# A helical minibinder against Marseillevirus translation initiation factor 1

The starting design was a 65-residue minibinder that lay with its first two helices against translation initiation factor 1 from Marseillevirus LCMAC202.

Target sequence: MNTLNFTAKNPFNPVNIDEDDQKTYKLHLHVQQRNARQRITTLTGLPNTYDFKTLLKDIKKRYCCSGFVADDLKATDNRFNKLLQFTGDQRNSIAKYLVAQKVAEQKDITIHGY

Starting binder: SNEESALARRVFDYYLEKKDEYELGDEYDRYFAEIMDEPENIPYDEFWNYAKRKIDEMVARKKAQ

Co-folded model of the target and the binder:
């Protein structure tokens, strides 16, 4: 019997759109092979309000790679119209980083293969 | 902005072209990251020429090895 709700501040709030936005947005990590030696990692799904500059700087330093933020030309939702690209296959490193920094939960990150 | 995005893509693509052409190892990615971080200190309209020069210097050092 559980008479305590340790996780609830207001666990049921059907009008709270911010909570739904957090649970509905998903992060995607794609890799593409540029040539025999080069892979590129793309991260999409972060809202435009994120501090991409700080995020990029930390990832580049931690994983000894380079990267940039750009407009996602394929995006159809202007709240999520940025992408990040990185040198190398950084999919697992970035997923671990995002979870550790509480940017996302693992269930909200999809790691794509080719 | 669209212009900043286009500039960043242009510089990134130039580096990757040179990395492939001159077989730069992955250790060069951190040197390139330093180049990409310099926009804070370089006027936006000068950044392409700056970045290209730094990448060309990187290539020249590789060729001297």
């Amino acid at each position: 019997m559980n008479t305590l709700n340790f996780t609830a501040k207001n666990p049921f709030n059907p009008v709270n759109i911010d909570e739904d936005d957090q649970k509905t947005y998903k992060l995607h990590l794609h890799v593409q092979q540029r040539n025999a030696r080069q892979r590129i990692t793309t991260l999409t799904g972060l809202p435009n309000t994120y501090d991409f500059k700080t995020l990029l700087k930390d990832i580049k330093k931690r994983y000894c790679c380079s990267g940039f933020v750009a407009d996602d030309l394929k995006a159809t939702d202007n709240r999520f119209n940025k992408l990040l690209q990185f040198t190398g296959d950084q999919r697992n490193s970035i997923a671990k980083y995002l979870v550790a920094q509480k940017v996302a939960e693992q269930k909200d990150i999809t790691i794509h293969g080719y | 902005s669209n212009e900043e995005s286009a500039l960043a893509r242009r510089v990134f693509d130039y580096y990757l072209e040179k990395k492939d052409e001159y077989e730069l190892g992955d250790e060069y990615d951190r040197y390139f990251a330093e180049i990409m971080d310099e926009p804070e200190n370089i006027p936006y309209d000068e950044f392409w020429n700056y970045a290209k020069r730094k990448i060309d210097e990187m290539v020249a050092r590789k060729k001297a090895q």

On helix 1, the binder's Ser5, Ala8, Arg9, Phe12 and Leu16 covered target strands bearing Ile40, Phe68, Ala70 and Thr87, while its Asp13 and Asp20 formed salt bridges with the target's Arg34 and Arg37. Helix 2 rested on the target's Cys65 and Ser66, and its Asp37 and Glu40 paired with target Lys60 and Lys53.

All structures here were computed, and every effect on binding is a prediction drawn from them, not a measurement. Each variant was built on and compared with the baseline, the best design up to that point.

## Helix 2 and the target's Ser66 loop

D29G was predicted to bind more weakly. The binder's Asp29 had lain against target Cys65 and Thr87, hydrogen bonding to the threonine. Glycine has no side chain to do either, which may explain the decline, though the variant could not be placed reliably on the target. Asp29 stayed.

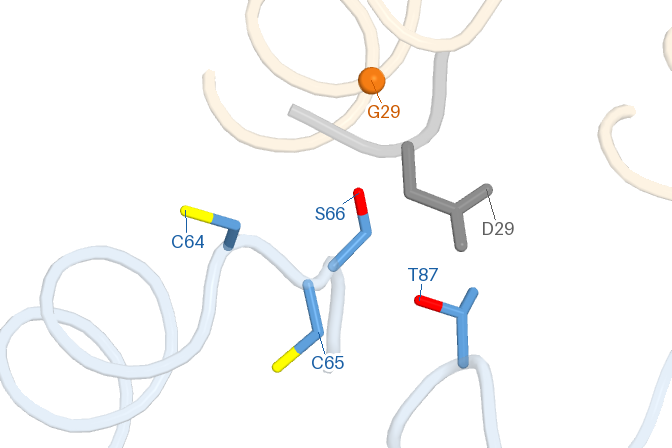
D29G near target Cys65 and Thr87, with the old side chain in gray, the new one in orange and target residues in blue. In every panel, a dashed line is a polar contact in that particular model; only those that persist from model to model count as bonds in the text.

A33F left predicted binding about the same. The binder's Ala33 had touched only target Ser66, whereas the phenylalanine also reached Ile40, Gly67, Phe68, Gln85, Phe86 and Thr87. The binder adopted a different pose, however, so these contacts probably replaced others instead of adding to them. The baseline was unchanged.

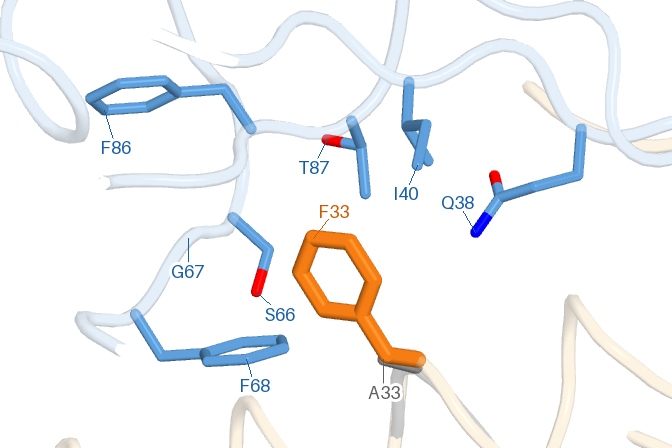
A33F among target Ile40, Ser66, Phe68 and Thr87, with the old binder laid onto the new pose.

Together, L16E, D29F and E40W had a strongly negative predicted effect. In the baseline, Leu16 had nestled against target Arg34, Gln38 and Ile40, Asp29 had bonded to Thr87, and Glu40 had paired with Lys53. The variant put a charge at a packing position and aromatic rings in place of acids. No dependable pose emerged, no single substitution could be blamed, and all were dropped.

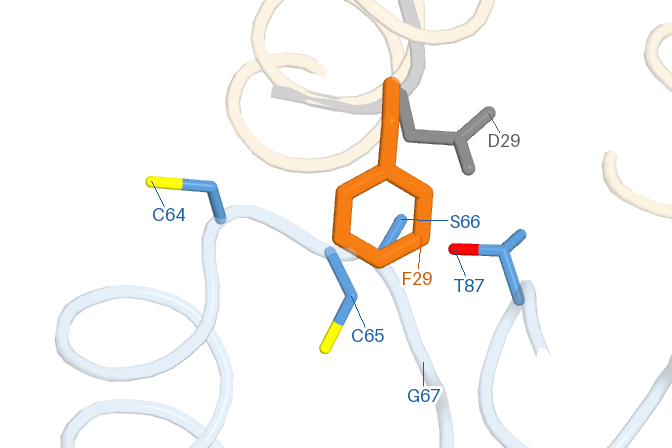
D29F near target Cys65, Ser66 and Thr87, with the variant laid onto the baseline pose.

M36F was expected to hurt binding and was set aside. The binder's Met36 had only grazed target Lys60, Ser66, Gly67 and Phe68. A rigid ring may fit there less easily than flexible methionine, but the variant's placement was too uncertain to confirm this.

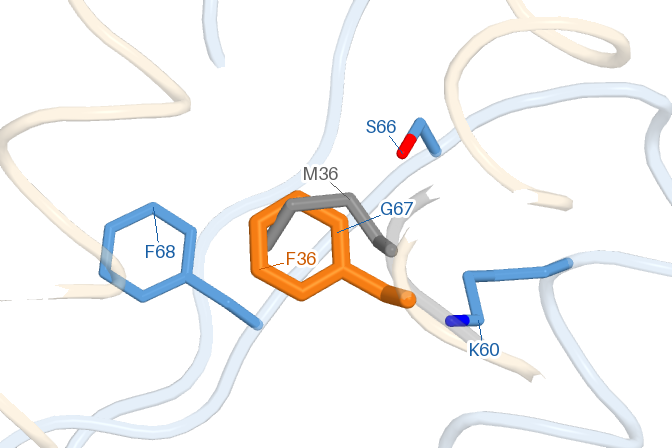
M36F near target Lys60, Ser66, Gly67 and Phe68, with the variant laid onto the baseline pose.

With Y31E, the binder was predicted to bind more tightly, and this variant became the baseline. Neither tyrosine nor glutamate kept up contact with the target, so the contacts did not explain the gain. Extra negative charge might suit a surface rich in lysine and arginine.

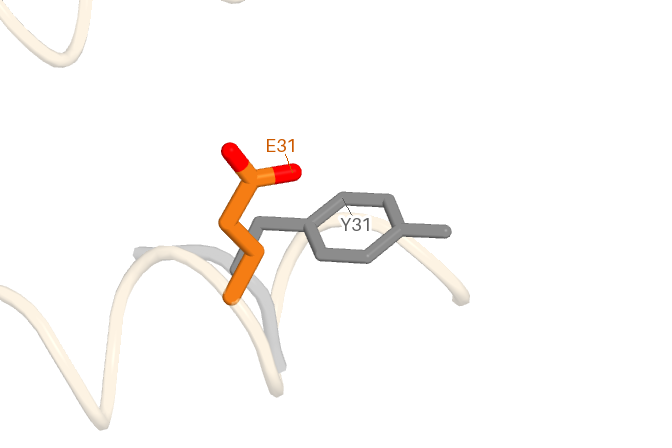
Y31E, with no target residue close enough to be drawn.

## Helix 1 and the target's strands

The variant combining L16D, E17D and E40Y was predicted to bind far worse. It replaced the leucine that had leaned on target Ile40 with a short acid, shortened a glutamate that had just brushed Arg34, and removed the acid paired with Lys53. Without a trustworthy pose, these effects could not be separated. The variant was discarded.

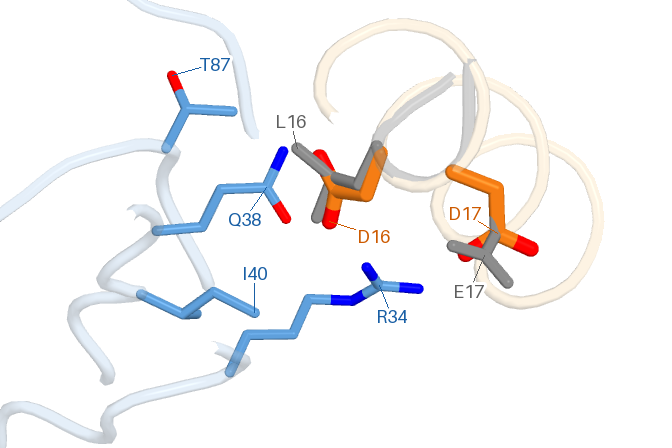
L16D and E17D near target Arg34, Gln38 and Ile40, with the variant laid onto the baseline pose.

F12M, L16N and E40Q were jointly expected to hurt a great deal. The binder's Phe12 had sat among target Ile40, Phe68, Phe86 and Thr87, with Leu16 covering Ile40 as well. Losing the ring, making position 16 polar and neutralizing Glu40 could each have contributed. The model gave no firm placement, and none was kept.

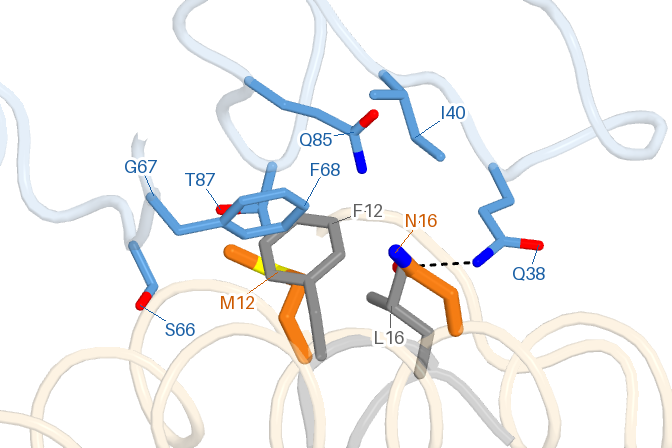
F12M and L16N near target Gln38, Ile40, Phe68 and Thr87.

The predicted effect of S5E was strongly negative. The binder's Ser5 had fitted against target Ala70 and hydrogen bonded to the backbone of Asp71. Glutamate is longer, cannot donate that bond when charged, and might be repelled by Asp71. These remained inferences, since the variant had no reliable pose. Serine was retained.

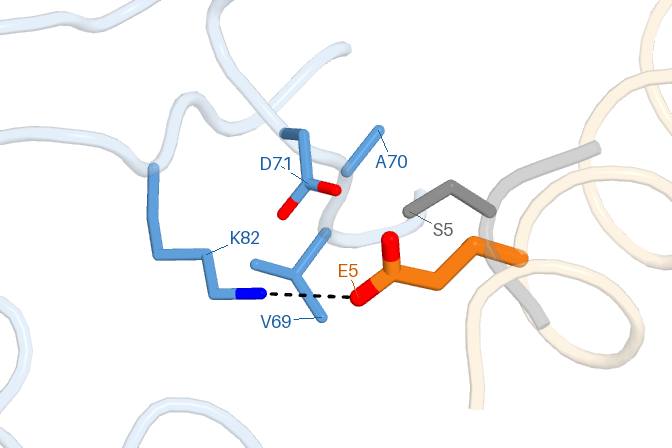
S5E near target Val69, Ala70, Asp71 and Lys82.

## Around the target's Cys64, Ser66 and Phe68

F32Y was predicted to bind much more weakly and was not kept. The binder's Phe32 had rested on target Ser66, and tyrosine lengthens that already bulky side chain by a hydroxyl. Crowding at the loop was a plausible cause, although the resulting pose was too uncertain to show it.

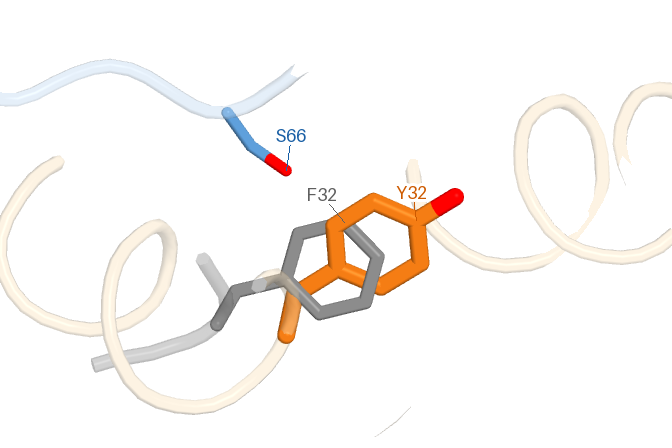
F32Y beside target Ser66.

R30G was expected to help binding and entered the baseline. The binder's Arg30 had made glancing contact with target Lys61 and Cys64, and glycine kept only the faint touch on Cys64. Removing a positive charge near Lys61 may have relieved repulsion, enough to outweigh glycine's usual cost to a helix.

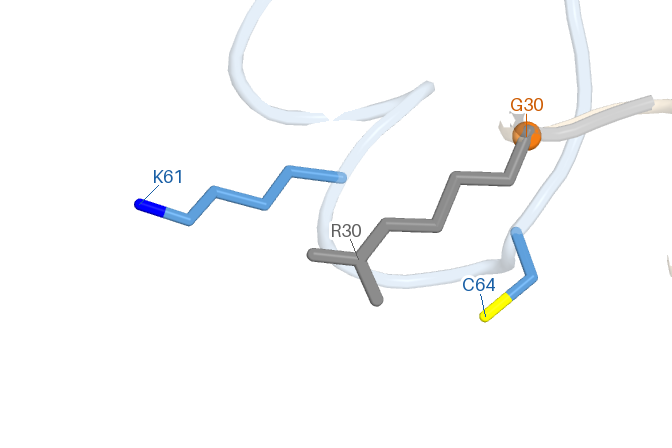
R30G near target Lys61 and Cys64.

For A8R, the predicted effect was negative, so Ala8 remained. Both alanine and arginine lay against target Phe68, and the contacts offered no clear explanation. A compact nonpolar group may simply suit that ring better than a long charged one.

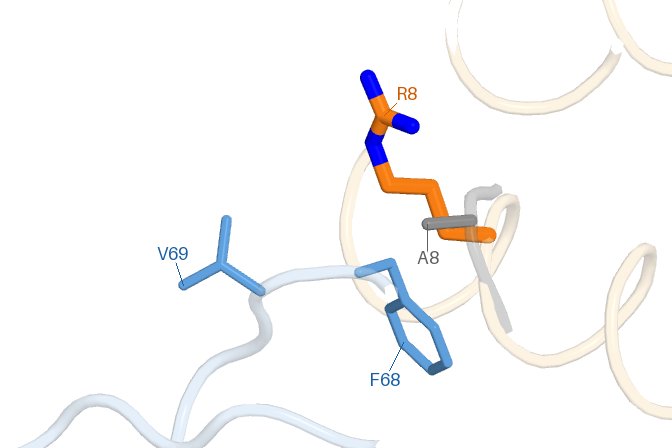
A8R beside target Phe68 and Val69.

The D29N variant was predicted to bind far worse and was dropped. Asparagine stayed against target Cys65 and hydrogen bonded to the backbone of Cys64, but it lost the aspartate's packing and hydrogen bond with Thr87. A new bond from the binder's Asp20 to target Asn35 did not compensate. Together with D29G, this suggested that the carboxylate and its link to Thr87 mattered.

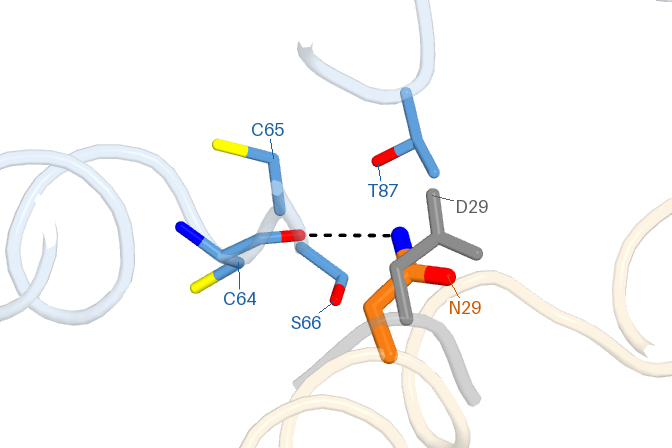
D29N near target Cys64, Cys65, Ser66 and Thr87.

F32N was predicted to bind much more tightly and became the baseline. Where phenylalanine had merely pressed against target Ser66, asparagine also hydrogen bonded to it. The binder's Phe12 now reached Ser66 too, and its Ala33 gained a backbone hydrogen bond to that serine. Given the tyrosine result, polarity alone seemed insufficient: a short polar side chain probably let the helices settle closer around the loop.

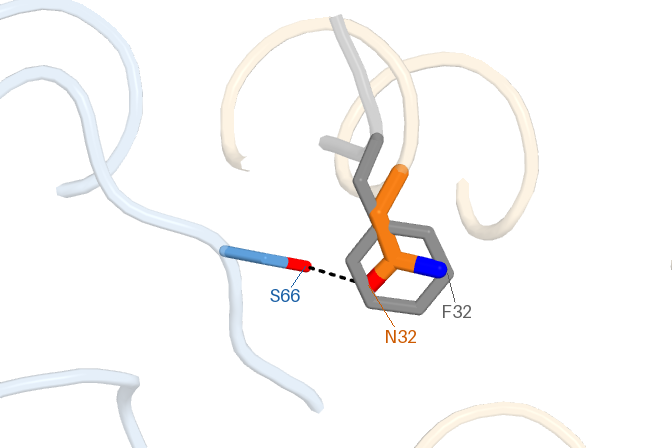
F32N beside target Ser66.

## The target's Arg34 region and binder helix 3

On its own, L16D was expected to hurt severely, and Leu16 was retained. The leucine had packed against target Arg34, Gln38 and Ile40, with a backbone hydrogen bond to Gln38, while the aspartate variant could not be positioned with confidence. Every polar replacement here had appeared in a much poorer variant, consistent with a need for nonpolar bulk despite the nearby arginine.

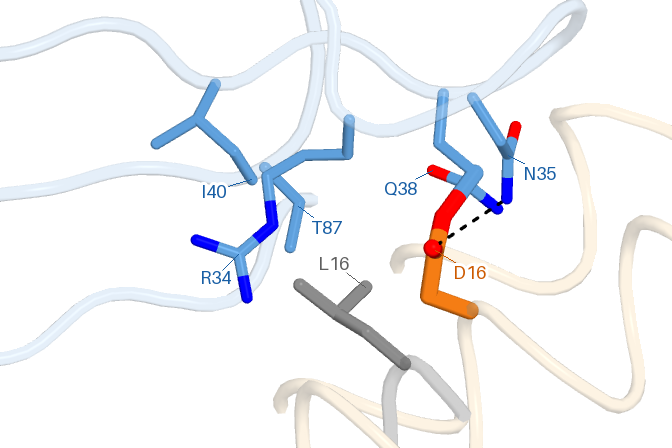
L16D near target Arg34, Gln38, Ile40 and Thr87.

D13N, E17D and E21K together had a positive predicted effect, and all were carried forward. In the baseline, the binder's Asp13 and Glu17 had only skimmed target Arg34. Now Asn13 hydrogen bonded to it through both backbone and side chain, and Asp17 formed a salt bridge with it. Position 21 had no lasting target contact before or after. Better engagement of Arg34 was the likely reason, but no substitution could take individual credit.

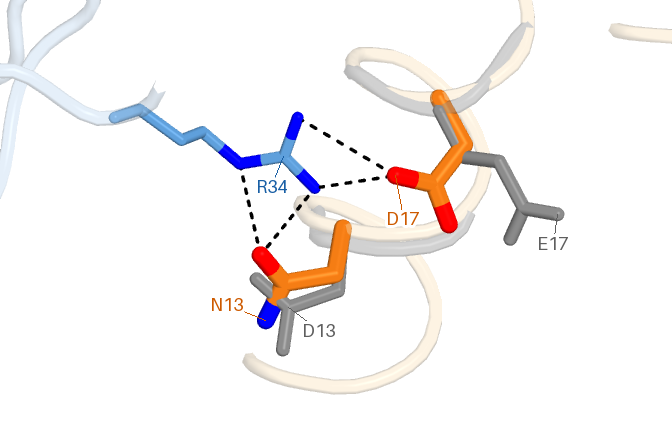
D13N and E17D beside target Arg34.

F47Y was predicted to bind far more weakly and was not adopted. Neither side chain at this helix 3 position held a contact with the target, yet the backbone hydrogen bond from the binder's Ala33 to target Ser66 disappeared. The added hydroxyl may have disturbed the binder's own packing and shifted helix 2.

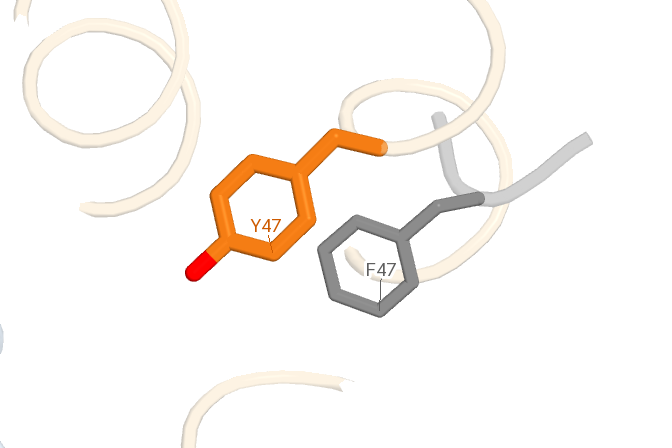
F47Y, with no target residue close enough to be drawn.

## The resulting interface

The best design carried D13N, E17D, E21K, R30G, Y31E and F32N. It was predicted to bind far better than the starting design, with a confidently modelled interface.

Final binder: SNEESALARRVFNYYLDKKDKYELGDEYDGENAEIMDEPENIPYDEFWNYAKRKIDEMVARKKAQ

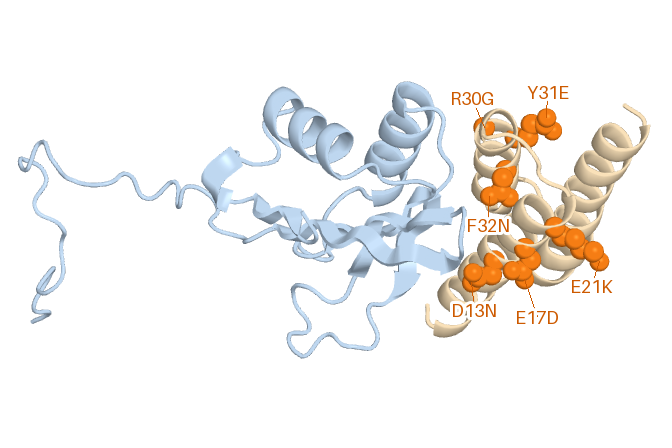
The final complex, with the target in pale blue, the binder in pale orange and side chains that differ from the start as orange spheres.

The predictions favored nonpolar packing on the target's strands: binder Leu16 against Ile40, a small Ala8 against Phe68, and Phe12 across both, though Phe12 was never changed alone. Around this patch they favored short polar side chains, with Ser5 at the backbone of target Asp71, Asp29 at Thr87 and, most clearly, Asn32 at Ser66.

The target's basic residues were met by amide and acidic partners. Binder Asn13 and Asp17 engaged Arg34, Asp20 and Glu23 paired with Arg37, Asp37 with Lys60, and Glu40 now with Lys57, although these pairings were not tested singly. Glycine at binder position 30 and glutamate at 31 were also preferred, perhaps for reasons of charge.

The predictions argued against long charged side chains at binder positions 5 and 8, a polar residue at 16, loss of the acid at 29, aromatic rings at 32 or 36, and tyrosine at 47, away from the interface.